Client: The target is a cystatin-B-like protein from Polypteridae.

Target sequence: MAEVHGGWTAIKPADSNVKAICKEVRPDVEKRVGKSFEEFTPLQYTSLQKKGIDYWIKVHVGGEDSLHMKAHHSFGTFGEGTKIIIVDAKKSADELVPK

Starting binder: SRRLRLLREFLEDLRDFFEDHPEIEPEEIADDLEWGYDLAEKHARLFREEIRSFRRVIDERIREAKNVDEAIRVIERLDRRVERMLNQ

Here is the predicted structure of the unmutated complex.
């Protein structure tokens, strides 16, 4: 992937891979924030190569509200797993800035 | 055995996960350890027998871990036990 800011790629629109990641982690995100979302729509993301991949994803959750979330996707002989690391409550107008 | 060697490979990956993510909040450490442990158990069902004998101790240490360094120590303790089993 192309590097931009601190090794993170340029921000891209959500694609099929990121949509699948968000579907996988949605229950964990809802548990962490303590509420069920009626809308959970990935909008854009950036990624960072690690042992596996870190994703920084903007997810619209309704109205003017979005989440900025960090998820780690690992690859291995035991299969693949995705772990949510950070969930920040943001406004949809807030720029996605990886951390 | 092959199963135990695969478990060691996974534990190394889990250790690296914690090393690479110092931003994990203290209150999430136990859940993240639990997630990694459950992932290994789910995908390699036979590990249940190998680790059942120390399950209670592992669960206590998971609940007590409050930072990345303590998480790594839990992982390393399990790894050392697996290593001993491989050498029998």
């Amino acid at each position: 992937m192309a590097e931009v800011h601190g090794g993170w790629t340029a921000i891209k629109p959500a694609d099929s891979n990121v949509k699948a990641i968000c579907k996988e982690v949605r229950p964990d995100v809802e548990k962490r924030v303590g509420k069920s979302f009626e809308e959970f729509t990935p909008l854009q993301y950036t990624s960072l190569q690690k042992k596996g991949i870190d994703y920084w994803i903007k997810v619209h959750v309704g109205g003017e509200d979005s989440l900025h979330m960090k998820a780690h996707h690992s690859f291995g002989t035991f299969g693949e797993g995705t772990k949510i690391i950070i969930v920040d409550a943001k406004k949809s107008a807030d720029e996605l800035v990886p951390k | 055995s092959r199963r135990l060697r695969l478990l060691r490979e996974f534990l190394e990956d889990l250790r690296d996960f914690f090393e690479d993510h110092p931003e994990i909040e203290p209150e999430e450490i136990a859940d993240d350890l639990e997630w990694g442990y459950d992932l290994a158990e789910k995908h390699a069902r036979l590990f249940r027998e190998e680790i059942r004998s120390f399950r209670r101790v592992i669960d206590e240490r998971i609940r007590e871990a409050k930072n990345v360094d303590e998480a790594i120590r839990v992982i390393e303790r399990l790894d050392r036990r697996v290593e001993r089993m491989l050498n029998q």

Consultant: All structures and binding outcomes here are computed predictions, not measurements.

Client: The first trial changes the binder's aspartate 16 to tyrosine and tryptophan 35 to tyrosine. What happens?

Consultant: It comes out far behind the starting design in the prediction. Asp16 originally forms a salt bridge with target Lys51, and Trp35 rests against target Thr82 and Lys83. The variant has no reliable placement, so I can only infer that losing the charge, shrinking the ring, or both do the harm.

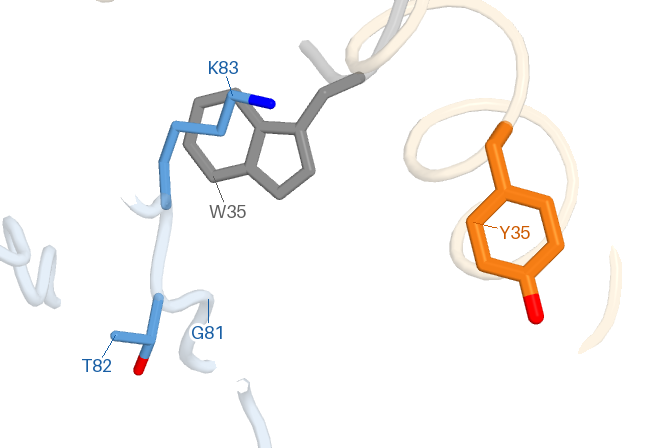
Tryptophan 35 to tyrosine, overlaid on the earlier pose, with the old side chain gray, the new one orange, and target Gly81, Thr82 and Lys83 blue. Throughout, dashed lines are the polar contacts of just the one model drawn; some don't hold up in repeat predictions, and the text doesn't count them.

Client: What about leucine 7 to tryptophan with aspartate 16 to glutamate?

Consultant: That is a large predicted loss, with no dependable binding geometry. Binder Leu7 has no steady target contact, so a bulky ring there might disturb the binder's own fold. Glutamate keeps the charge that pairs with target Lys51, though its extra length may fit poorly.

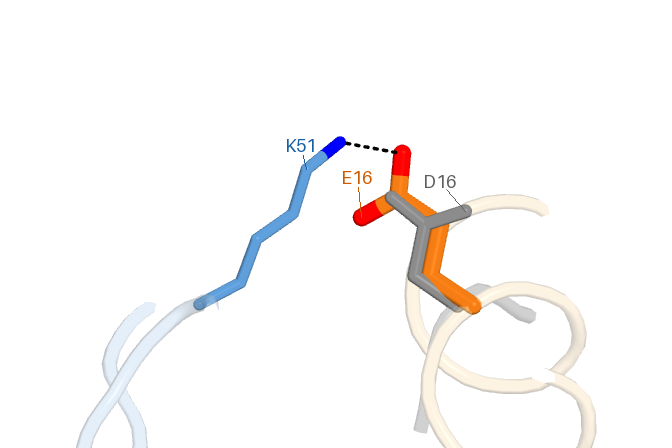
Aspartate 16 to glutamate, beside target Lys51.

Client: And leucine 6 to phenylalanine, phenylalanine 10 to threonine, phenylalanine 17 to tyrosine and glutamate 28 to lysine?

Consultant: Predicted binding is much weaker, and the binder's position is uncertain. Before the mutations, Phe10 lies against target Phe78, Phe17 covers target His72 and Ile85, and Glu28 pairs with target Arg32. Removing an aromatic ring or setting lysine opposite arginine could each be costly, but their effects are not separated.

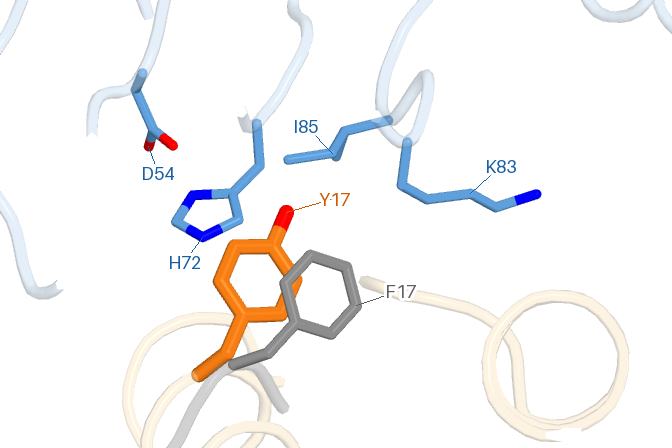
Phenylalanine 17 to tyrosine, overlaid on the earlier pose near target His72 and Ile85.

Client: Suppose leucine 6 to phenylalanine comes with phenylalanine 47 to leucine instead?

Consultant: This also falls far behind in the prediction, without a credible pose. Leu6 only grazes target Thr77, and the binder's loop residue Phe47 makes no lasting contact, so the interface does not explain the result.

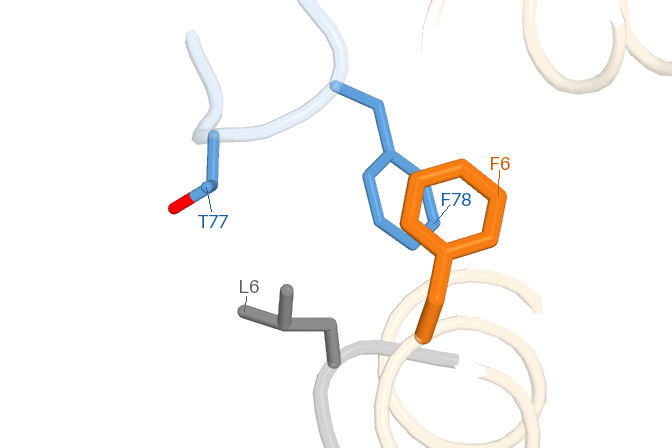
Leucine 6 to phenylalanine, superimposed on the earlier pose near target Thr77 and Phe78.

Client: How do phenylalanine 17 to leucine and phenylalanine 47 to methionine fare?

Consultant: They bring a large predicted loss and leave the complex unresolved. Leucine may cover target His72 and Ile85 less well than the flat ring of Phe17, although the mutation at binder position 47 could also contribute.

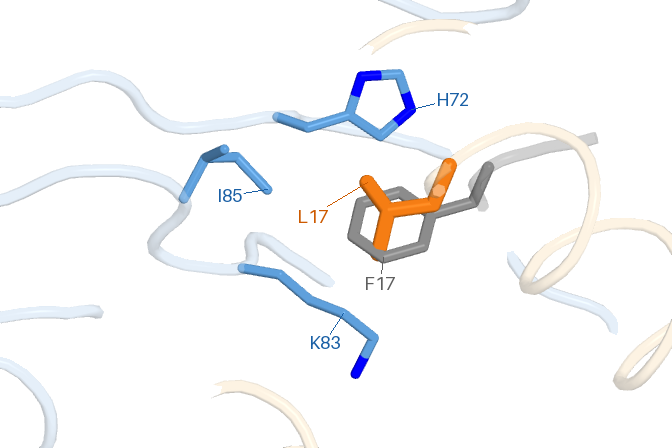
Phenylalanine 17 to leucine, with target His72, Lys83 and Ile85.

Client: What of alanine 40 to glycine and phenylalanine 47 to histidine?

Consultant: Predicted binding is far weaker, so the starting design remains the running best. Ala40 only brushes target Phe78, and the variant cannot be placed reliably. Glycine may loosen the binder's second helix. Each Phe47 replacement so far accompanies a loss, suggesting a structural role, but none occurs alone.

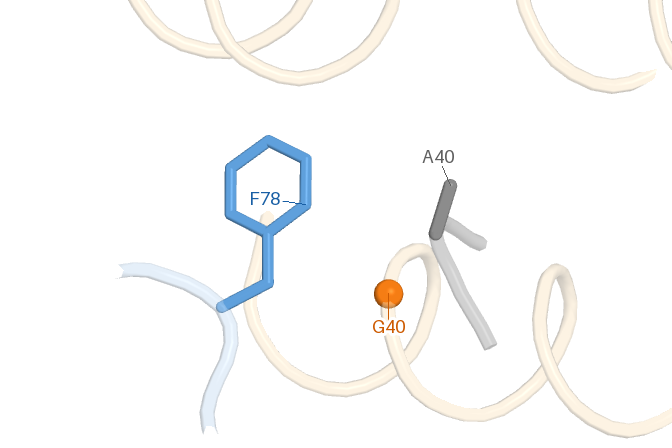
Alanine 40 to glycine, overlaid on the earlier pose beside target Phe78.

Client: Next come proline 22 to arginine, glutamate 28 to aspartate, aspartate 32 to phenylalanine and glycine 36 to lysine. What is the result?

Consultant: A large predicted gain, making this the running best. Position 32 trades a salt bridge with target Lys83 for packing against Lys83 and Ile85, whose hydrocarbon portions plausibly suit a ring. Lys36 adds a hydrogen bond to target Ser74. Elsewhere, binder Glu9 now meets target Phe78, and binder Trp35 reaches target His72.

The gain comes even though Asp28 loses the salt bridge to target Arg32 and binder Asp20 loses a backbone hydrogen bond to target Lys50. Arg22 makes no steady contact. All four mutations carry forward, and none can take sole credit.

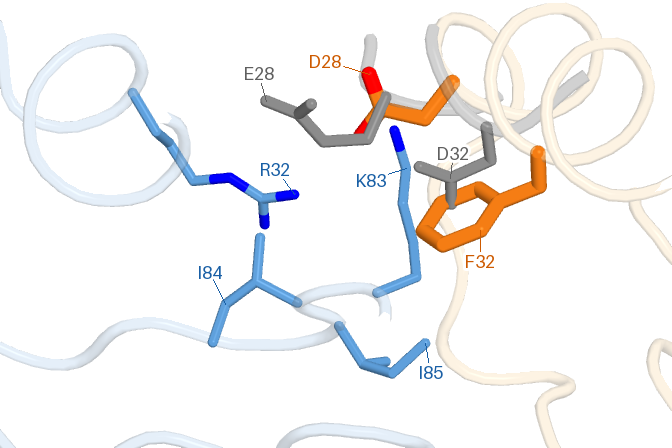
Aspartate 32 to phenylalanine and glutamate 28 to aspartate, with target Arg32, Lys83 and Ile85.

Client: What follows from phenylalanine 10 to tyrosine, aspartate 20 to serine, aspartate 31 to threonine and leucine 39 to phenylalanine?

Consultant: The variant comes out far behind the running best in the prediction, with no trustworthy pose. Threonine cannot keep Asp31's salt bridge to target Lys83, and Asp20's contact with target Lys50 is at risk. A hydroxyl near target Phe78, or a ring crowding the target loop at Glu80, might also be responsible.

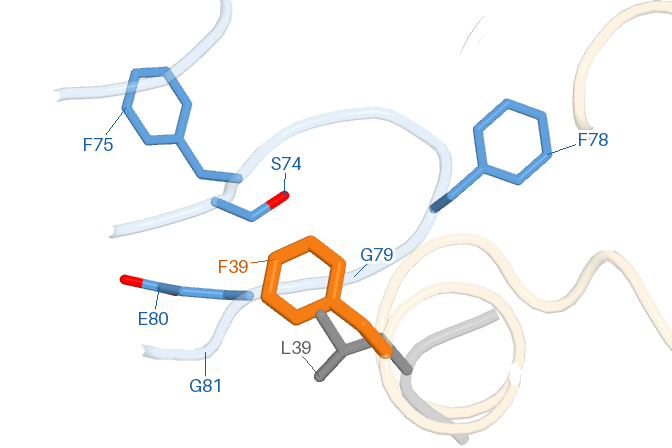
Leucine 39 to phenylalanine, laid onto the earlier pose near target Ser74, Phe78, Glu80 and Gly81.

Client: And leucine 39 to methionine with alanine 44 to proline?

Consultant: Predicted binding is much weaker. The binder adopts a different pose, with Met39 against target Asn17 and Ala20, and position 44 no longer touching target Phe78. Proline restricts the backbone and may reshape the binder loop that supported that contact.

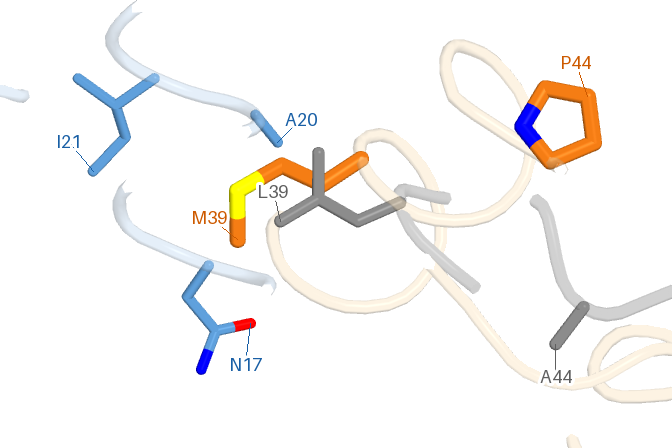
Leucine 39 to methionine and alanine 44 to proline, with the old binder laid onto the new pose near target Asn17, Ala20 and Ile21.

Client: How about arginine 22 to proline and aspartate 31 to serine?

Consultant: This pair comes out ahead in the prediction and joins the running best. The restored Pro22 has no steady contact, and Ser31 gives up the salt bridge to target Lys83. Binder Leu39 gains contact with target Gly79, while binder Ile51 takes over from His43 and Ala44 against target Phe78. That repacking may outweigh the lost charge pair, though which mutation drives it is unclear.

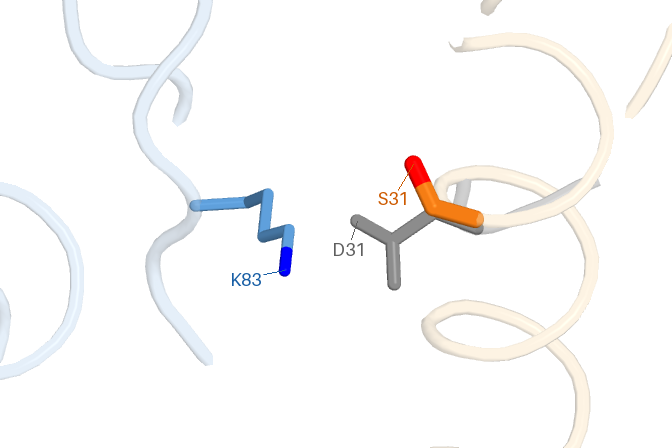
Aspartate 31 to serine, beside target Lys83.

Client: What do aspartate 13 to threonine and phenylalanine 32 to aspartate do?

Consultant: They cause a large predicted loss, and no convincing complex emerges. In the running best, Asp13 touches target Phe78, while Phe32 spans target Lys83, Ile84 and Ile85. A small charged group probably covers that strand poorly, but Thr13 may share the blame.

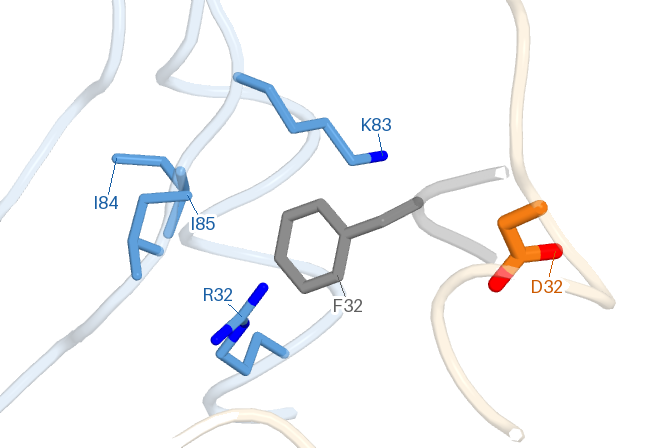
Phenylalanine 32 to aspartate, overlaid on the earlier pose near target Lys83, Ile84 and Ile85.

Client: And aspartate 28 to glutamate with leucine 39 to methionine?

Consultant: The prediction is essentially level, so neither is kept. The longer Glu28 recovers the salt bridge to target Arg32. Met39 retains packing against target Gly79, Glu80 and Gly81 and adds Ser74. Extra contacts evidently need not improve a design. Methionine's tolerance here also points toward Pro44 as the trouble in their earlier pairing.

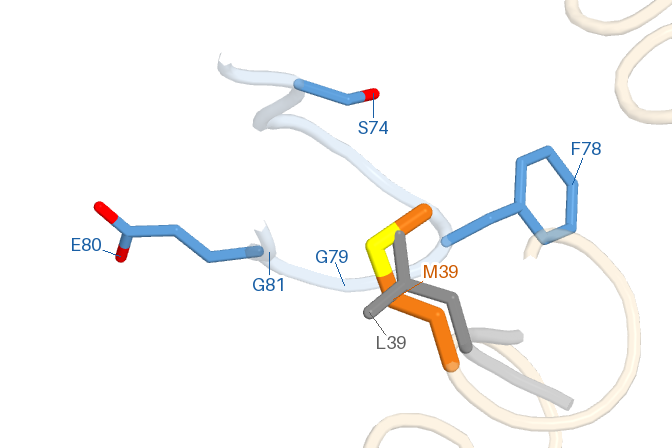
Leucine 39 to methionine, with target Ser74, Gly79, Glu80 and Gly81.

Client: Where do phenylalanine 10 to alanine and aspartate 20 to glutamate land?

Consultant: Far behind in the prediction. Glu20 stays against target Lys50 and adds a backbone hydrogen bond to it. Ala10 still touches target Phe78, but binder Ile51 no longer does. My inference is that a methyl group cannot enclose that target ring as phenylalanine does.

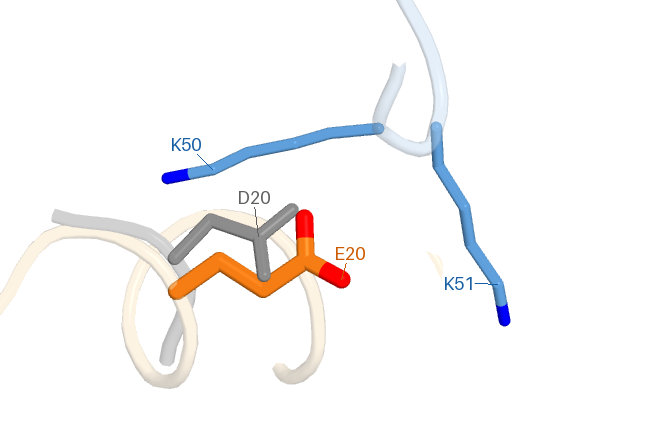
Aspartate 20 to glutamate, beside target Lys50 and Lys51.

Client: Take glutamate 9 to isoleucine, glutamate 23 to leucine, leucine 39 to tyrosine and alanine 40 to serine. What then?

Consultant: The predicted loss is large, and the new contacts cannot be read with confidence. Leucine cannot replace Glu23's salt bridge to target Lys70. Glu9 and Ala40 both lie against target Phe78, Ala40 close enough for a hydrogen bond between backbones. Enlarging binder positions 39 and 40 might obstruct that approach.

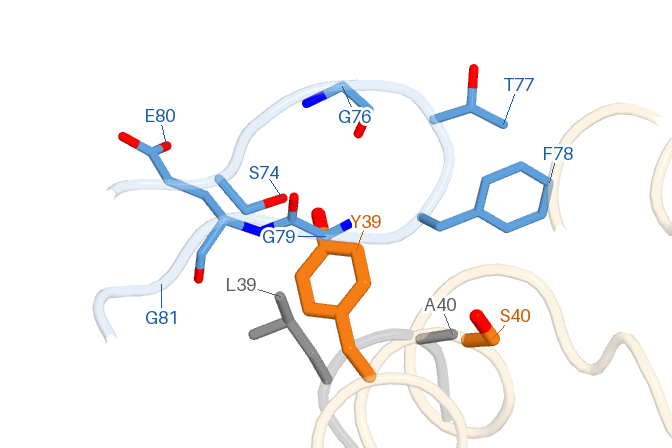
Leucine 39 to tyrosine and alanine 40 to serine, superimposed on the earlier pose near target Phe78, Gly79, Glu80 and Gly81.

Client: What if aspartate 28 to glutamate accompanies phenylalanine 32 to aspartate?

Consultant: Predicted binding is far weaker. Glu28 and Asp32 form salt bridges with target Arg32 and Lys83, respectively, but position 32 loses target Ile84 and Ile85. Binder Leu39 also leaves target Gly79, and binder Ile51 leaves target Phe78. Since Glu28 is tolerated alongside Met39, losing Phe32 is the likelier cause: nonpolar coverage seems worth more here than charge pairing.

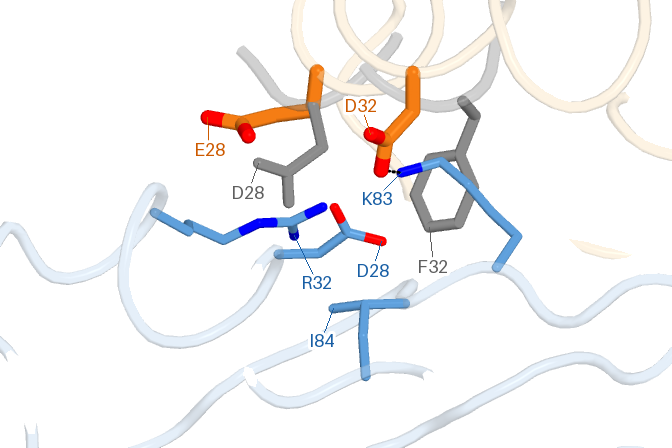
Phenylalanine 32 to aspartate and aspartate 28 to glutamate, with the old binder laid onto the new pose near target Arg32, Lys83 and Ile84.

Client: How do aspartate 13 to tyrosine and arginine 61 to isoleucine fare?

Consultant: They give a predicted gain, and both enter the running best. Tyr13 keeps the contact with target Phe78 and adds a hydrogen bond to target Ser74, a setting that plausibly suits a ring bearing a hydroxyl. Binder Phe54 also reaches target Phe78. Some packing disappears: binder Phe17, Phe32 and Leu39 lose target Ile85, Ile84 and Gly79, respectively. Ile61 has no steady target contact, but could act through the binder's fold.

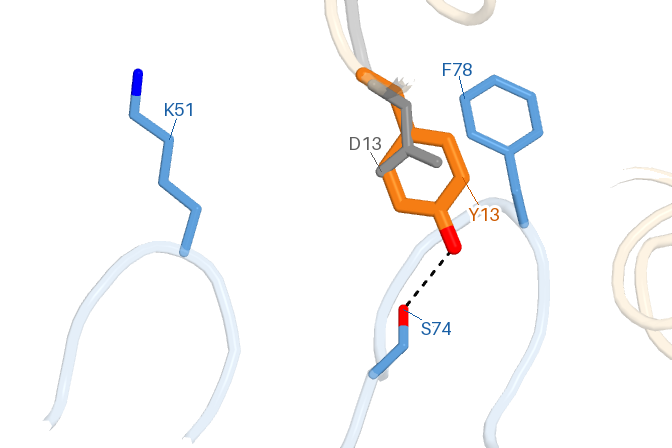
Aspartate 13 to tyrosine, with target Lys51, Ser74 and Phe78.

Client: What about tyrosine 13 to aspartate, glutamate 23 to aspartate, leucine 39 to glycine and histidine 43 to lysine?

Consultant: That comes out far behind in the prediction. Asp13 and Gly39 only skim the target's Phe78 loop, and binder Lys36 loses its hydrogen bond to target Ser74. Asp23 keeps the salt bridge to target Lys70 but loses packing against Ile85 and Ile86, while Lys43 still meets target Gly79. Binder Phe17 and Phe32 regain their isoleucine contacts, apparently too little to offset the shortened side chains.

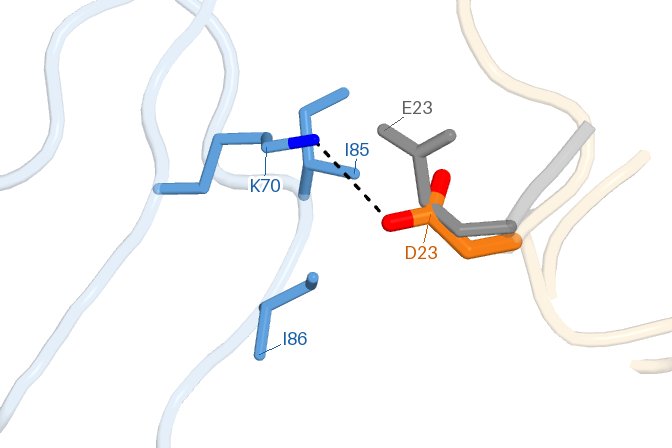
Glutamate 23 to aspartate, with target Lys70, Ile85 and Ile86.

Client: And aspartate 16 to asparagine with histidine 21 to arginine?

Consultant: The result is a large predicted loss. Asn16 still touches target Lys51 but forfeits the salt bridge. Arg21 replaces histidine's hydrogen bond to target Asp54 with a salt bridge, keeps packing against His72 and Ile85, and hydrogen bonds to target His72 and the Lys50 backbone. The missing charge at position 16 or the cost of confining a flexible arginine may explain it, but the contacts do not settle this.

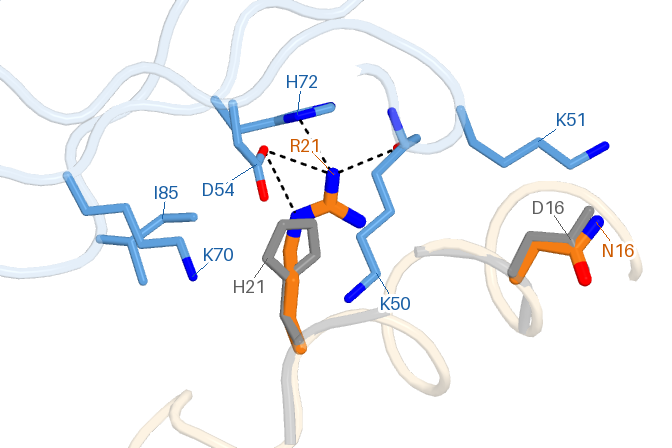
Histidine 21 to arginine and aspartate 16 to asparagine, with target Lys50, Lys51, Asp54 and His72.

Client: Which design is best overall?

Consultant: The one that introduces Tyr13 and Ile61 while carrying Asp28, Ser31, Phe32 and Lys36 forward. It comes out far ahead of the start in the prediction, with a confidently modelled interface.

Final sequence: SRRLRLLREFLEYLRDFFEDHPEIEPEDIASFLEWKYDLAEKHARLFREEIRSFRRVIDEIIREAKNVDEAIRVIERLDRRVERMLNQ

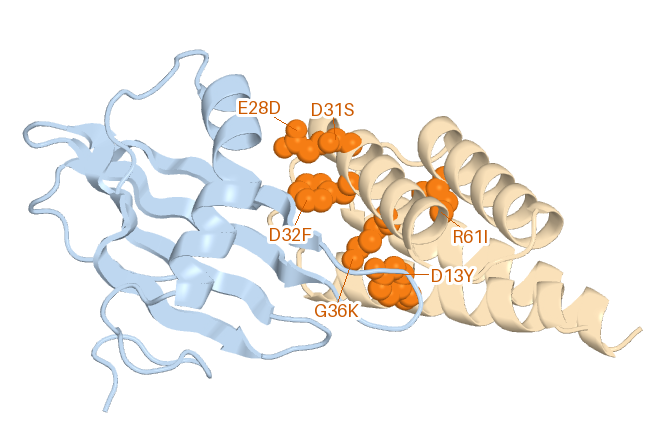
The whole final complex, with the target pale blue, the binder pale orange, and side chains that differ from the start as orange spheres.

Client: So what does this target want from a binder?

Consultant: The predictions favor surrounding target Phe78 with the binder's aromatic Phe10, Tyr13 and Phe54, supported by Glu9 and a small Ala40 that bonds backbone to backbone. Binder Tyr13 and Lys36 hydrogen bond to target Ser74. Binder Leu39 and His43 cover target Gly79 through Gly81, with methionine apparently acceptable at position 39.

Along the target's strands, they favor large rings: binder Phe17, Phe32 and Trp35 together cover target His72, Lys83 and Ile85. Around this packing, binder Asp16 and Glu23 supply negative charges for target Lys51 and Lys70, while binder His21 and Ser31 hydrogen bond to target Asp54 and Lys83.

They disfavor trading Phe32 for a salt bridge, shrinking the side chains around target Phe78, and putting proline at binder position 44. Variants replacing binder Asp16, Phe17, Glu23 or Phe47 also fall behind. Because these mutations all come in combinations, each caution is an inference, but broad, close packing appears to matter more to predicted binding than extra salt bridges.